Q: The target is a DUF4625 domain-containing protein from Pontibacter: MNAMKQINRLLLVLFSLSFFACDDDDDDVVVDATPPTVLISSPAAGATFTRSDVIELRAEVRDNVGLAEVRVYITDPNITVRQLSKEGINDFLNDDREKDLDLEITLDATAPTGPYVMTVEAIDEQGNAASHYVSVFVTE

The starting binder is a nanobody: QLQLVESGGGLVQAGGSLRLSCTASGSVTAQGWFRQGPGKEREFVAYIETDDSTPYYADSVKGRFTISRDNAKNTLYLQMNSLKSEDTAVYYCAAYNVSNFIKWVWGKGTRVTVSS

Here is the predicted structure of the unmutated complex.
Amino acid sequence: MNAMKQINRLLLVLFSLSFFACDDDDDDVVVDATPPTVLISSPAAGATFTRSDVIELRAEVRDNVGLAEVRVYITDPNITVRQLSKEGINDFLNDDREKDLDLEITLDATAPTGPYVMTVEAIDEQGNAASHYVSVFVTE
Amino acid sequence: QLQLVESGGGLVQAGGSLRLSCTASGSVTAQGWFRQGPGKEREFVAYIETDDSTPYYADSVKGRFTISRDNAKNTLYLQMNSLKSEDTAVYYCAAYNVSNFIKWVWGKGTRVTVSS
Repeated sequence: MNAMKQINRLLLVLFSLSFFACDDDDDDVVVDATPPTVLISSPAAGATFTRSDVIELRAEVRDNVGLAEVRVYITDPNITVRQLSKEGINDFLNDDREKDLDLEITLDATAPTGPYVMTVEAIDEQGNAASHYVSVFVTE
Repeated sequence: QLQLVESGGGLVQAGGSLRLSCTASGSVTAQGWFRQGPGKEREFVAYIETDDSTPYYADSVKGRFTISRDNAKNTLYLQMNSLKSEDTAVYYCAAYNVSNFIKWVWGKGTRVTVSS
């Protein structure tokens, strides 16, 4: 058995580890889908927080074909981009057309003051991406 | 690839003024000014979004510095008034485009020296 024949079987198993519920040679899931939609409903744009506050990040993500991944980033006032852990964000996206985020982000007691940009990015099964962001401010 | 070019730095007396410029070679969504003084970490100075002209400032520069954009020239400005010796730093422009959220772009910087 050579590596190329295993690769072809692994490619079929890759989609059938999502099982045939998703990928039984049905490439129609790779159709011309519109990009997903992302809408952040909380926090409000321009909201002000202080150190040690908890920011509630709420967002709705929708796709007409299916979501592959949702990513959440925080950019602090020093332009340090941090991606939040994917745990709880991507638990069920392979077959889902919808994801509702409700995350709590605790500001450190030493959090830098200034603008924080929270970004939600969604990627569908064809690799189309969309994002929405909100800027909030941390004061002393 | 998006490039940012700063200009306008120089030597100025305390109490004086300078205007920095940053011209972008492509689309930007948000931009800011940052600075790094001798032996210090880089710090935030001012922030603005291209579609929302509400600016944000670090406390240390509020009332003295003004950030603005000329969208037709794709150019970001920082008007710096009432300069102090602690404003001495290399000033950097930074920007990102919404289509590439994880790749912030930095300019090469422009040096500002405030003499007493």

Where do they meet?

A: Every structure and binding outcome here is a computer prediction, not a measurement. The site lies mostly on the target's strands. With the nanobody numbered sequentially, its Thr29 and Glu49 meet target Tyr133, its Phe44 and Tyr47 cover target Pro115, and its Tyr56 rests on target Phe137. Binder Phe34, Trp104 and Trp106 gather around target Ile79.

Q: Can I order Y47R/I102L without worrying about losing binding?

A: No, predicted binding drops sharply. Binder Tyr47 and Ile102 originally lie against target Pro115 and Tyr73, and the mutant cannot be placed reliably. A charged arginine may be a poor substitute for a ring against proline, though either replacement could be responsible.

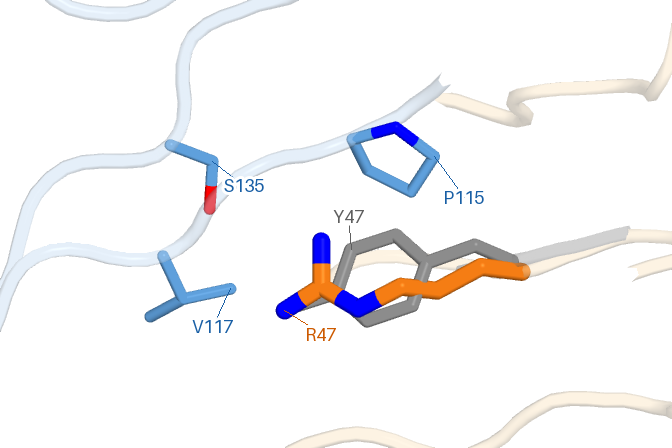
Y47R near target Pro115, Val117 and Ser135, with the old side chain gray, the new one orange and target residues blue. Only one of the repeated predictions is pictured each time, with dashes for its possible hydrogen bonds; only those that persist from model to model count as bonds in the text.

Q: Which direction does binding move with Y56I/F101T?

A: Downward, in the prediction. Binder Tyr56 and Phe101 offer rings to target Phe137 and Thr119. Smaller, branched side chains may cover them less well, but the new arrangement is uncertain.

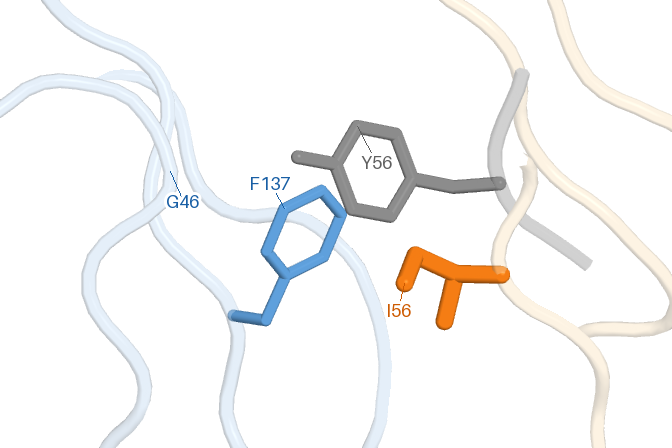
Y56I beside target Gly46 and Phe137.

Q: If Y47T/W104L were built, would it beat the best design so far?

A: Probably not; it is expected to fall far short. It gives up binder Tyr47 on target Pro115 and binder Trp104 on target Thr75 and Ile79. No dependable fit emerges, perhaps because so much aromatic surface is gone.

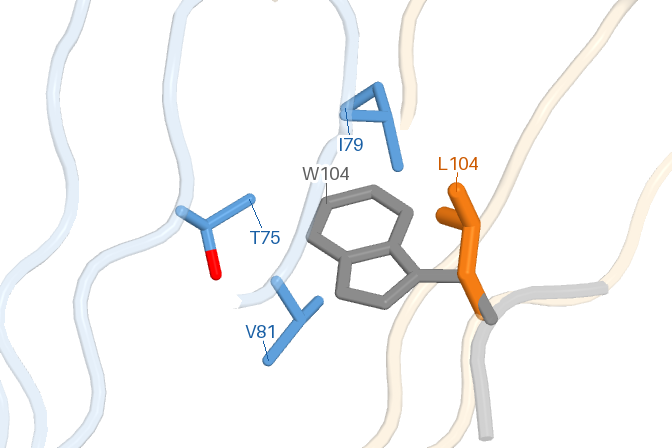
W104L beside target Thr75, Ile79 and Val81.

Q: Explain briefly how Y47I/Y96I changes binding.

A: It severely erodes predicted binding, leaving the placement unclear. Binder Tyr96 only grazes target Val117 and Thr119, so losing the Tyr47 ring on target Pro115 is the likelier cause, although that replacement is not isolated.

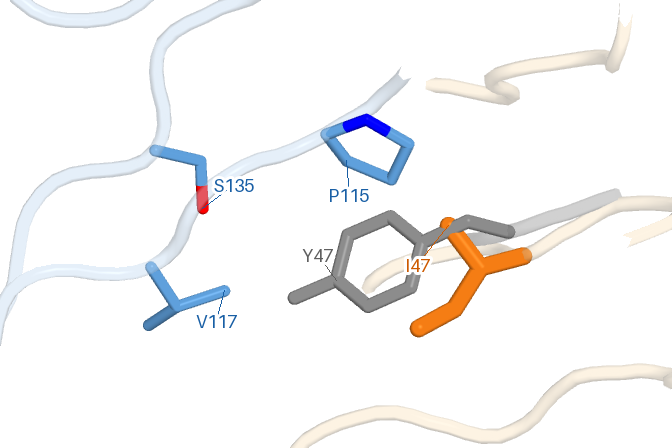
Y47I beside target Pro115, Val117 and Ser135.

Q: Is V98Q/F101M/W104F likely to hurt the interaction?

A: Yes, it is predicted to hurt badly. Binder Val98 merely brushes target Ser131, whereas binder Phe101 and Trp104 sit against target Thr119, Thr75 and Ile79. Disturbing that packing may be the cost, but the mutant's own contacts are unresolved.

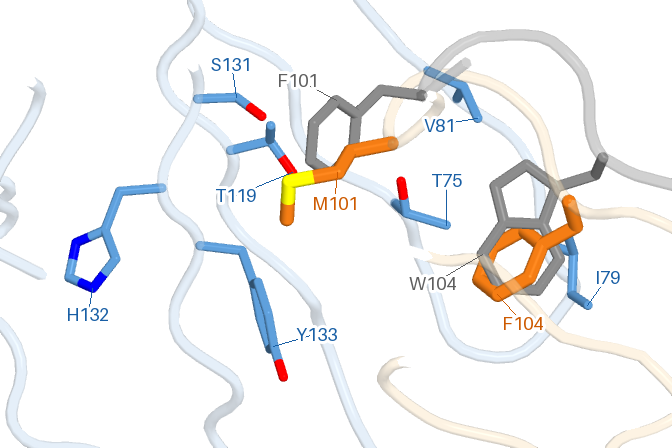
W104F/F101M near target Thr75, Ile79, Thr119 and Tyr133.

Q: Estimate whether E49F/Y56L improves, impairs or maintains binding.

A: It is predicted to impair it, and no trustworthy arrangement emerges. Phenylalanine cannot make the hydrogen bonds of binder Glu49 to target Tyr133 and Ser135, and leucine removes the ring facing target Phe137. Either loss could matter.

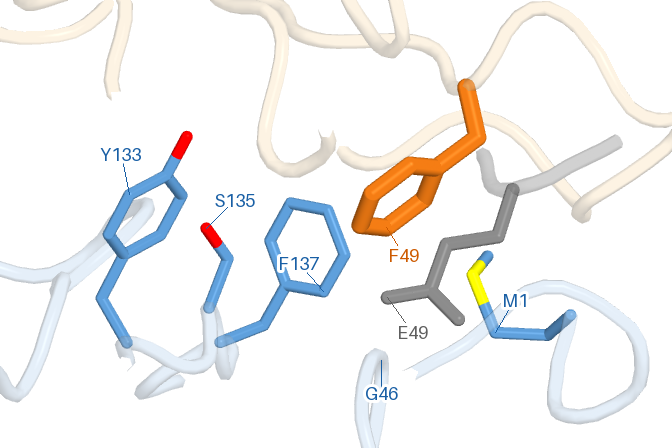
E49F near target Tyr133, Ser135 and Phe137.

Q: Can I order Y47F/V98S/F101Y without risking binding?

A: No, binding is expected to drop, so the starting design stays. The binder's ring on target Pro115 loses a hydroxyl, its ring on target Thr119 gains one, and position 98, near target Ser131, turns polar. With the mutant's placement in doubt, the contacts cannot say which matters.

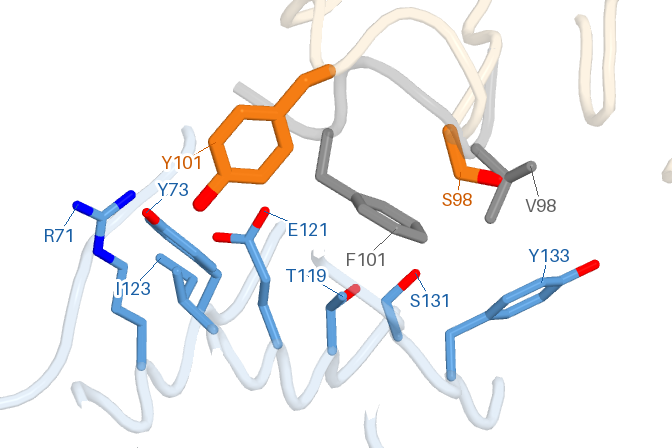
F101Y/V98S near target Tyr73, Thr119, Ser131 and Tyr133.

Q: Which direction does binding move with T29N/V98L?

A: Upward, in the prediction, and this becomes the best design so far. Binder Asn29 keeps threonine's packing on target Tyr133 and adds a backbone hydrogen bond to it. Where valine only skims target Ser131, the longer leucine settles against both Ser131 and Tyr133. Together the replacements plausibly enclose that target ring better.

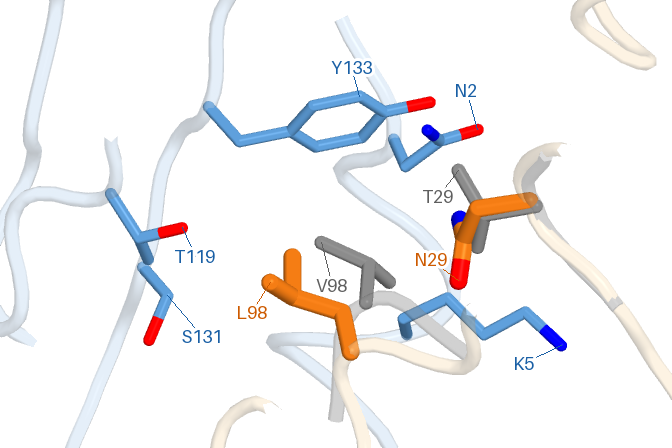
V98L/T29N beside target Ser131 and Tyr133.

Q: If E49D/K103Y were built on that design, would it beat it?

A: Probably not; predicted binding falls short. Binder Glu49 lies against target Tyr133 and hydrogen-bonds to Ser135, but the shorter aspartate scarcely reaches Tyr133. Binder Tyr103, replacing a lysine with no lasting contact, only grazes target Val81. The binder also shifts, and its Ile102 leaves target Tyr73.

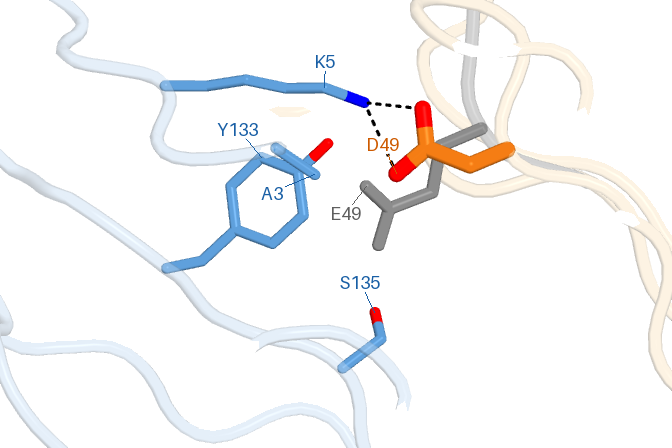
E49D near target Tyr133 and Ser135.

Q: Explain briefly how A30V/E49D/K103Y changes binding.

A: It erodes predicted binding. The binder shifts, its Val30 meets target Tyr133 more fully than alanine does, and its Asp49 hydrogen-bonds to Tyr133 instead of Ser135. Binder Asp51 and Tyr56 gain hydrogen bonds to target Tyr133 and the Gly46 backbone respectively, while position 103 stays unengaged. These contacts do not explain the decline.

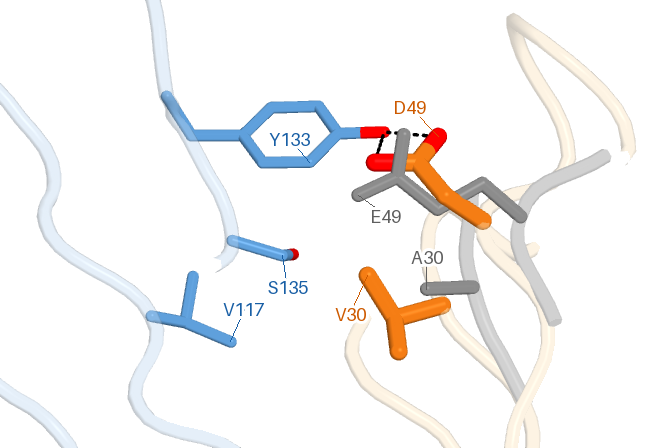
E49D/A30V near target Val117, Tyr133 and Ser135.

Q: Is E49A/L98V likely to hurt the interaction?

A: Yes, it is expected to. Binder Ala49 loses glutamate's packing on target Tyr133 and its hydrogen bond to Ser135. Binder Val98 still meets Tyr133 but trades packing on target Ser131 for a backbone hydrogen bond. Binder Tyr56 also bonds to the target's Gly46 backbone, apparently without making up for the shortened side chains.

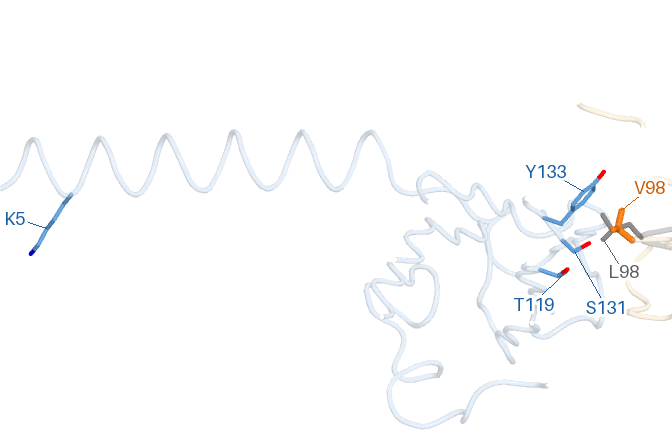
L98V beside target Ser131 and Tyr133.

Q: Estimate whether N29W/E49Y improves, impairs or maintains binding.

A: It greatly impairs predicted binding. Binder Asn29 and Glu49 both lie against target Tyr133, with hydrogen bonds to it and to Ser135 respectively. Two bulky rings may crowd that spot, though there is no reliable structure to confirm it.

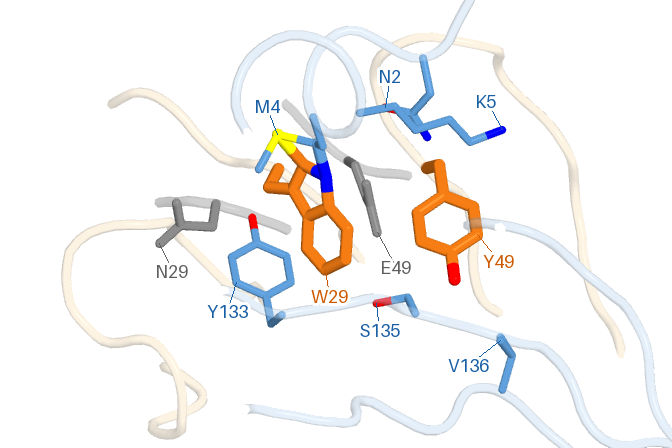
N29W/E49Y near target Tyr133 and Ser135.

Q: Can I order Y96F/F101P without worrying about losing binding?

A: Yes, predicted binding improves, and both replacements are kept. Binder Phe96 gives up tyrosine's hydrogen bond to target Thr119 but still covers Val117 and Tyr133. Binder Phe101 has no lasting contact by this stage, whereas proline rests on Thr119. The binder shifts, and its Tyr56 hydrogen-bonds to the backbone of target Val138. The compact, rigid proline may help seat the loop, but its share is not isolated.

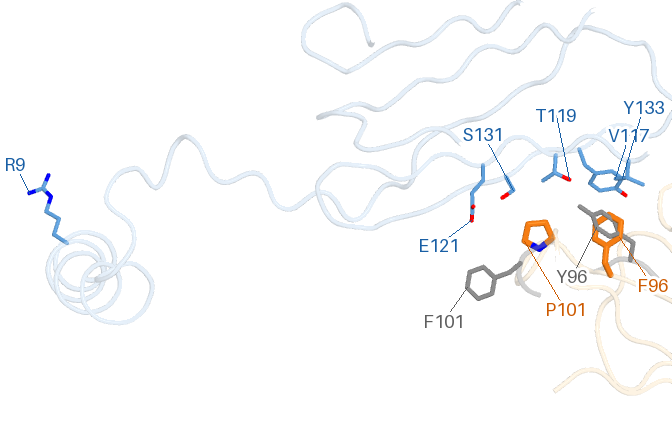
Y96F/F101P near target Val117, Thr119 and Tyr133.

Q: Which direction does binding move with E49D/T54I?

A: Upward, as modelled, making this the best design so far. Binder Asp49 loses glutamate's packing on target Tyr133 but keeps the hydrogen bond to Ser135, while binder Asp51 gains one to Tyr133. Binder Ile54 brushes target Gly46 and Phe137, where threonine has no regular contact. Both earlier E49D mutants also carry K103Y and lack Y96F/F101P, so the aspartate's company may account for the difference.

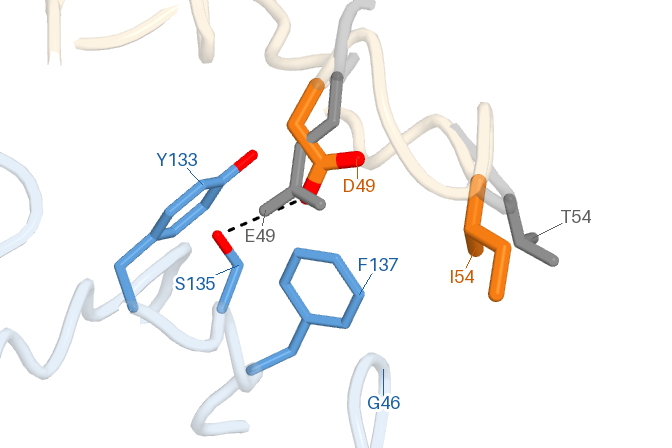
E49D/T54I near target Gly46, Tyr133, Ser135 and Phe137.

Q: If D52E/I54L/Y56M were built, would it beat the best design so far?

A: Most likely, yes; predicted binding rises, and all three carry forward. Binder Glu52 settles on target Ala45, and binder Leu54 on Ala45 and Gly46, replacing glancing contacts. Binder Met56 keeps target Pro115 and Phe137 and picks up Ser135 and Val136, but loses Gly114, Thr139 and the Val138 hydrogen bond. Binder Phe44 also reaches Phe137. Better reach toward the target's Ala45 loop may be what helps.

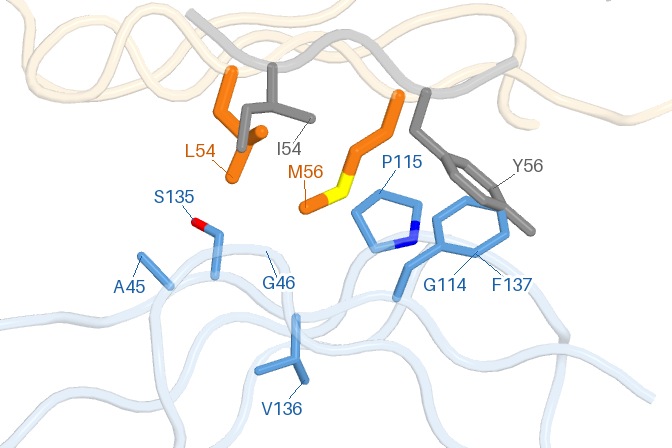
Y56M/I54L near target Ala45, Gly46, Pro115 and Phe137.

Q: Explain briefly how N100S/I102Y changes binding.

A: It erodes predicted binding. Binder position 100 makes no lasting contact either way. Binder Ile102 spans target Tyr73 and Val81, while tyrosine keeps only Tyr73, suggesting that the branched aliphatic side chain fits this patch better.

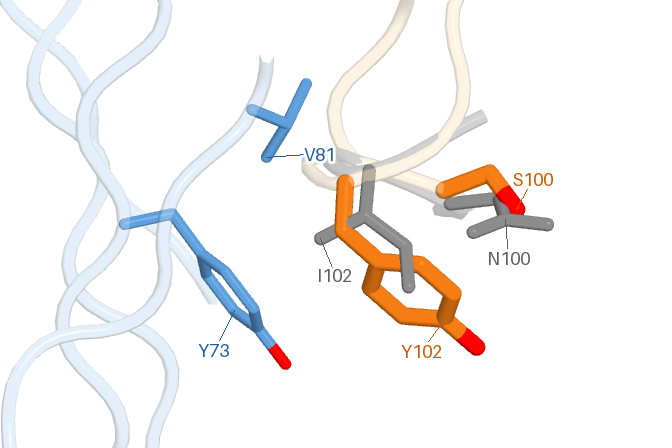
I102Y/N100S near target Tyr73 and Val81.

Q: Is T50V/M56Y likely to hurt the interaction?

A: No, it is predicted to help, and both replacements stay. Binder Val50 loses threonine's faint contact with target Tyr133. The binder's restored Tyr56 leaves target Ser135 and Val136 to span Gly114, Pro115, Phe137 and Thr139. Binder Tyr47 gains Phe137, while binder Phe44 releases it and Gly114. The broad ring may suit this surface, though valine could contribute indirectly.

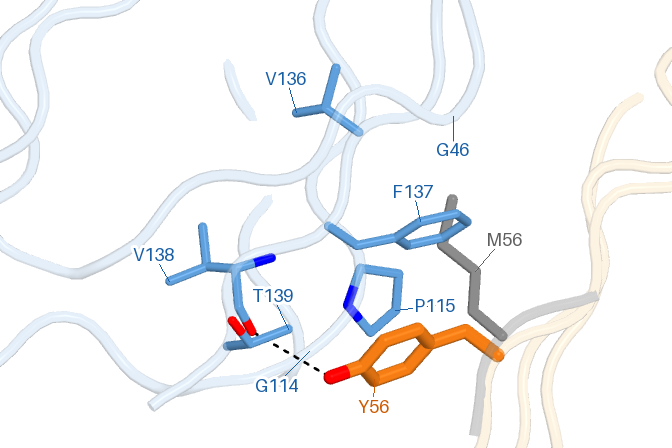
M56Y beside target Gly114, Pro115, Phe137 and Thr139.

Q: Which design is best overall?

A: That last one, which is predicted to bind far better than the start and has a confidently modelled interface. It carries T29N/E49D/T50V/D52E/T54L/Y96F/V98L/F101P.

Its sequence is: QLQLVESGGGLVQAGGSLRLSCTASGSVNAQGWFRQGPGKEREFVAYIDVDESLPYYADSVKGRFTISRDNAKNTLYLQMNSLKSEDTAVYYCAAFNLSNPIKWVWGKGTRVTVSS

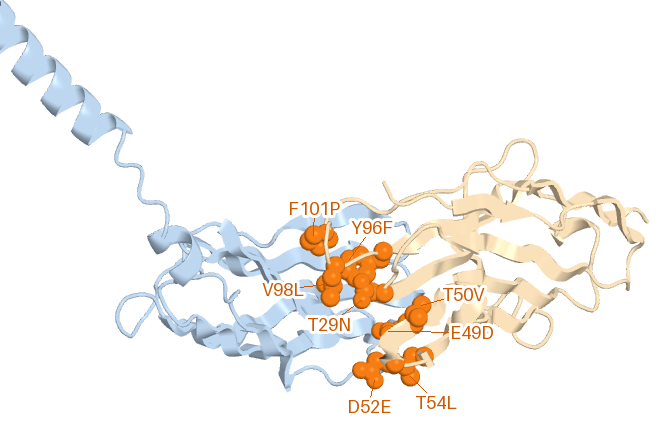
The final complex, with the target pale blue, the binder pale orange and side chains that differ from the start as orange spheres.

Q: What does this target want from a binder?

A: The predictions favor surrounding target Tyr133, with hydrogen bonds from the binder's compact polar Asn29, Asp49 and Asp51, and nonpolar packing from its Phe96 and Leu98. Binder Asp49 and Tyr47 also hydrogen-bond to target Ser135.

They favor aromatic cover elsewhere: binder Phe44, Tyr47 and Tyr56 over the target's Pro115 and Phe137 patch, and binder Phe34, Trp104 and Trp106 around target Ile79. Binder Pro101 and Ile102 supply aliphatic contact with target Thr119, Tyr73 and Val81, while binder Glu52 and Leu54 reach target Ala45.

They disfavor mutants that replace binder Tyr47, shrink Trp104, put alanine or a ring at 49, or put tyrosine at 102 or 103. Every mutant combines replacements, so each single-position preference remains an inference.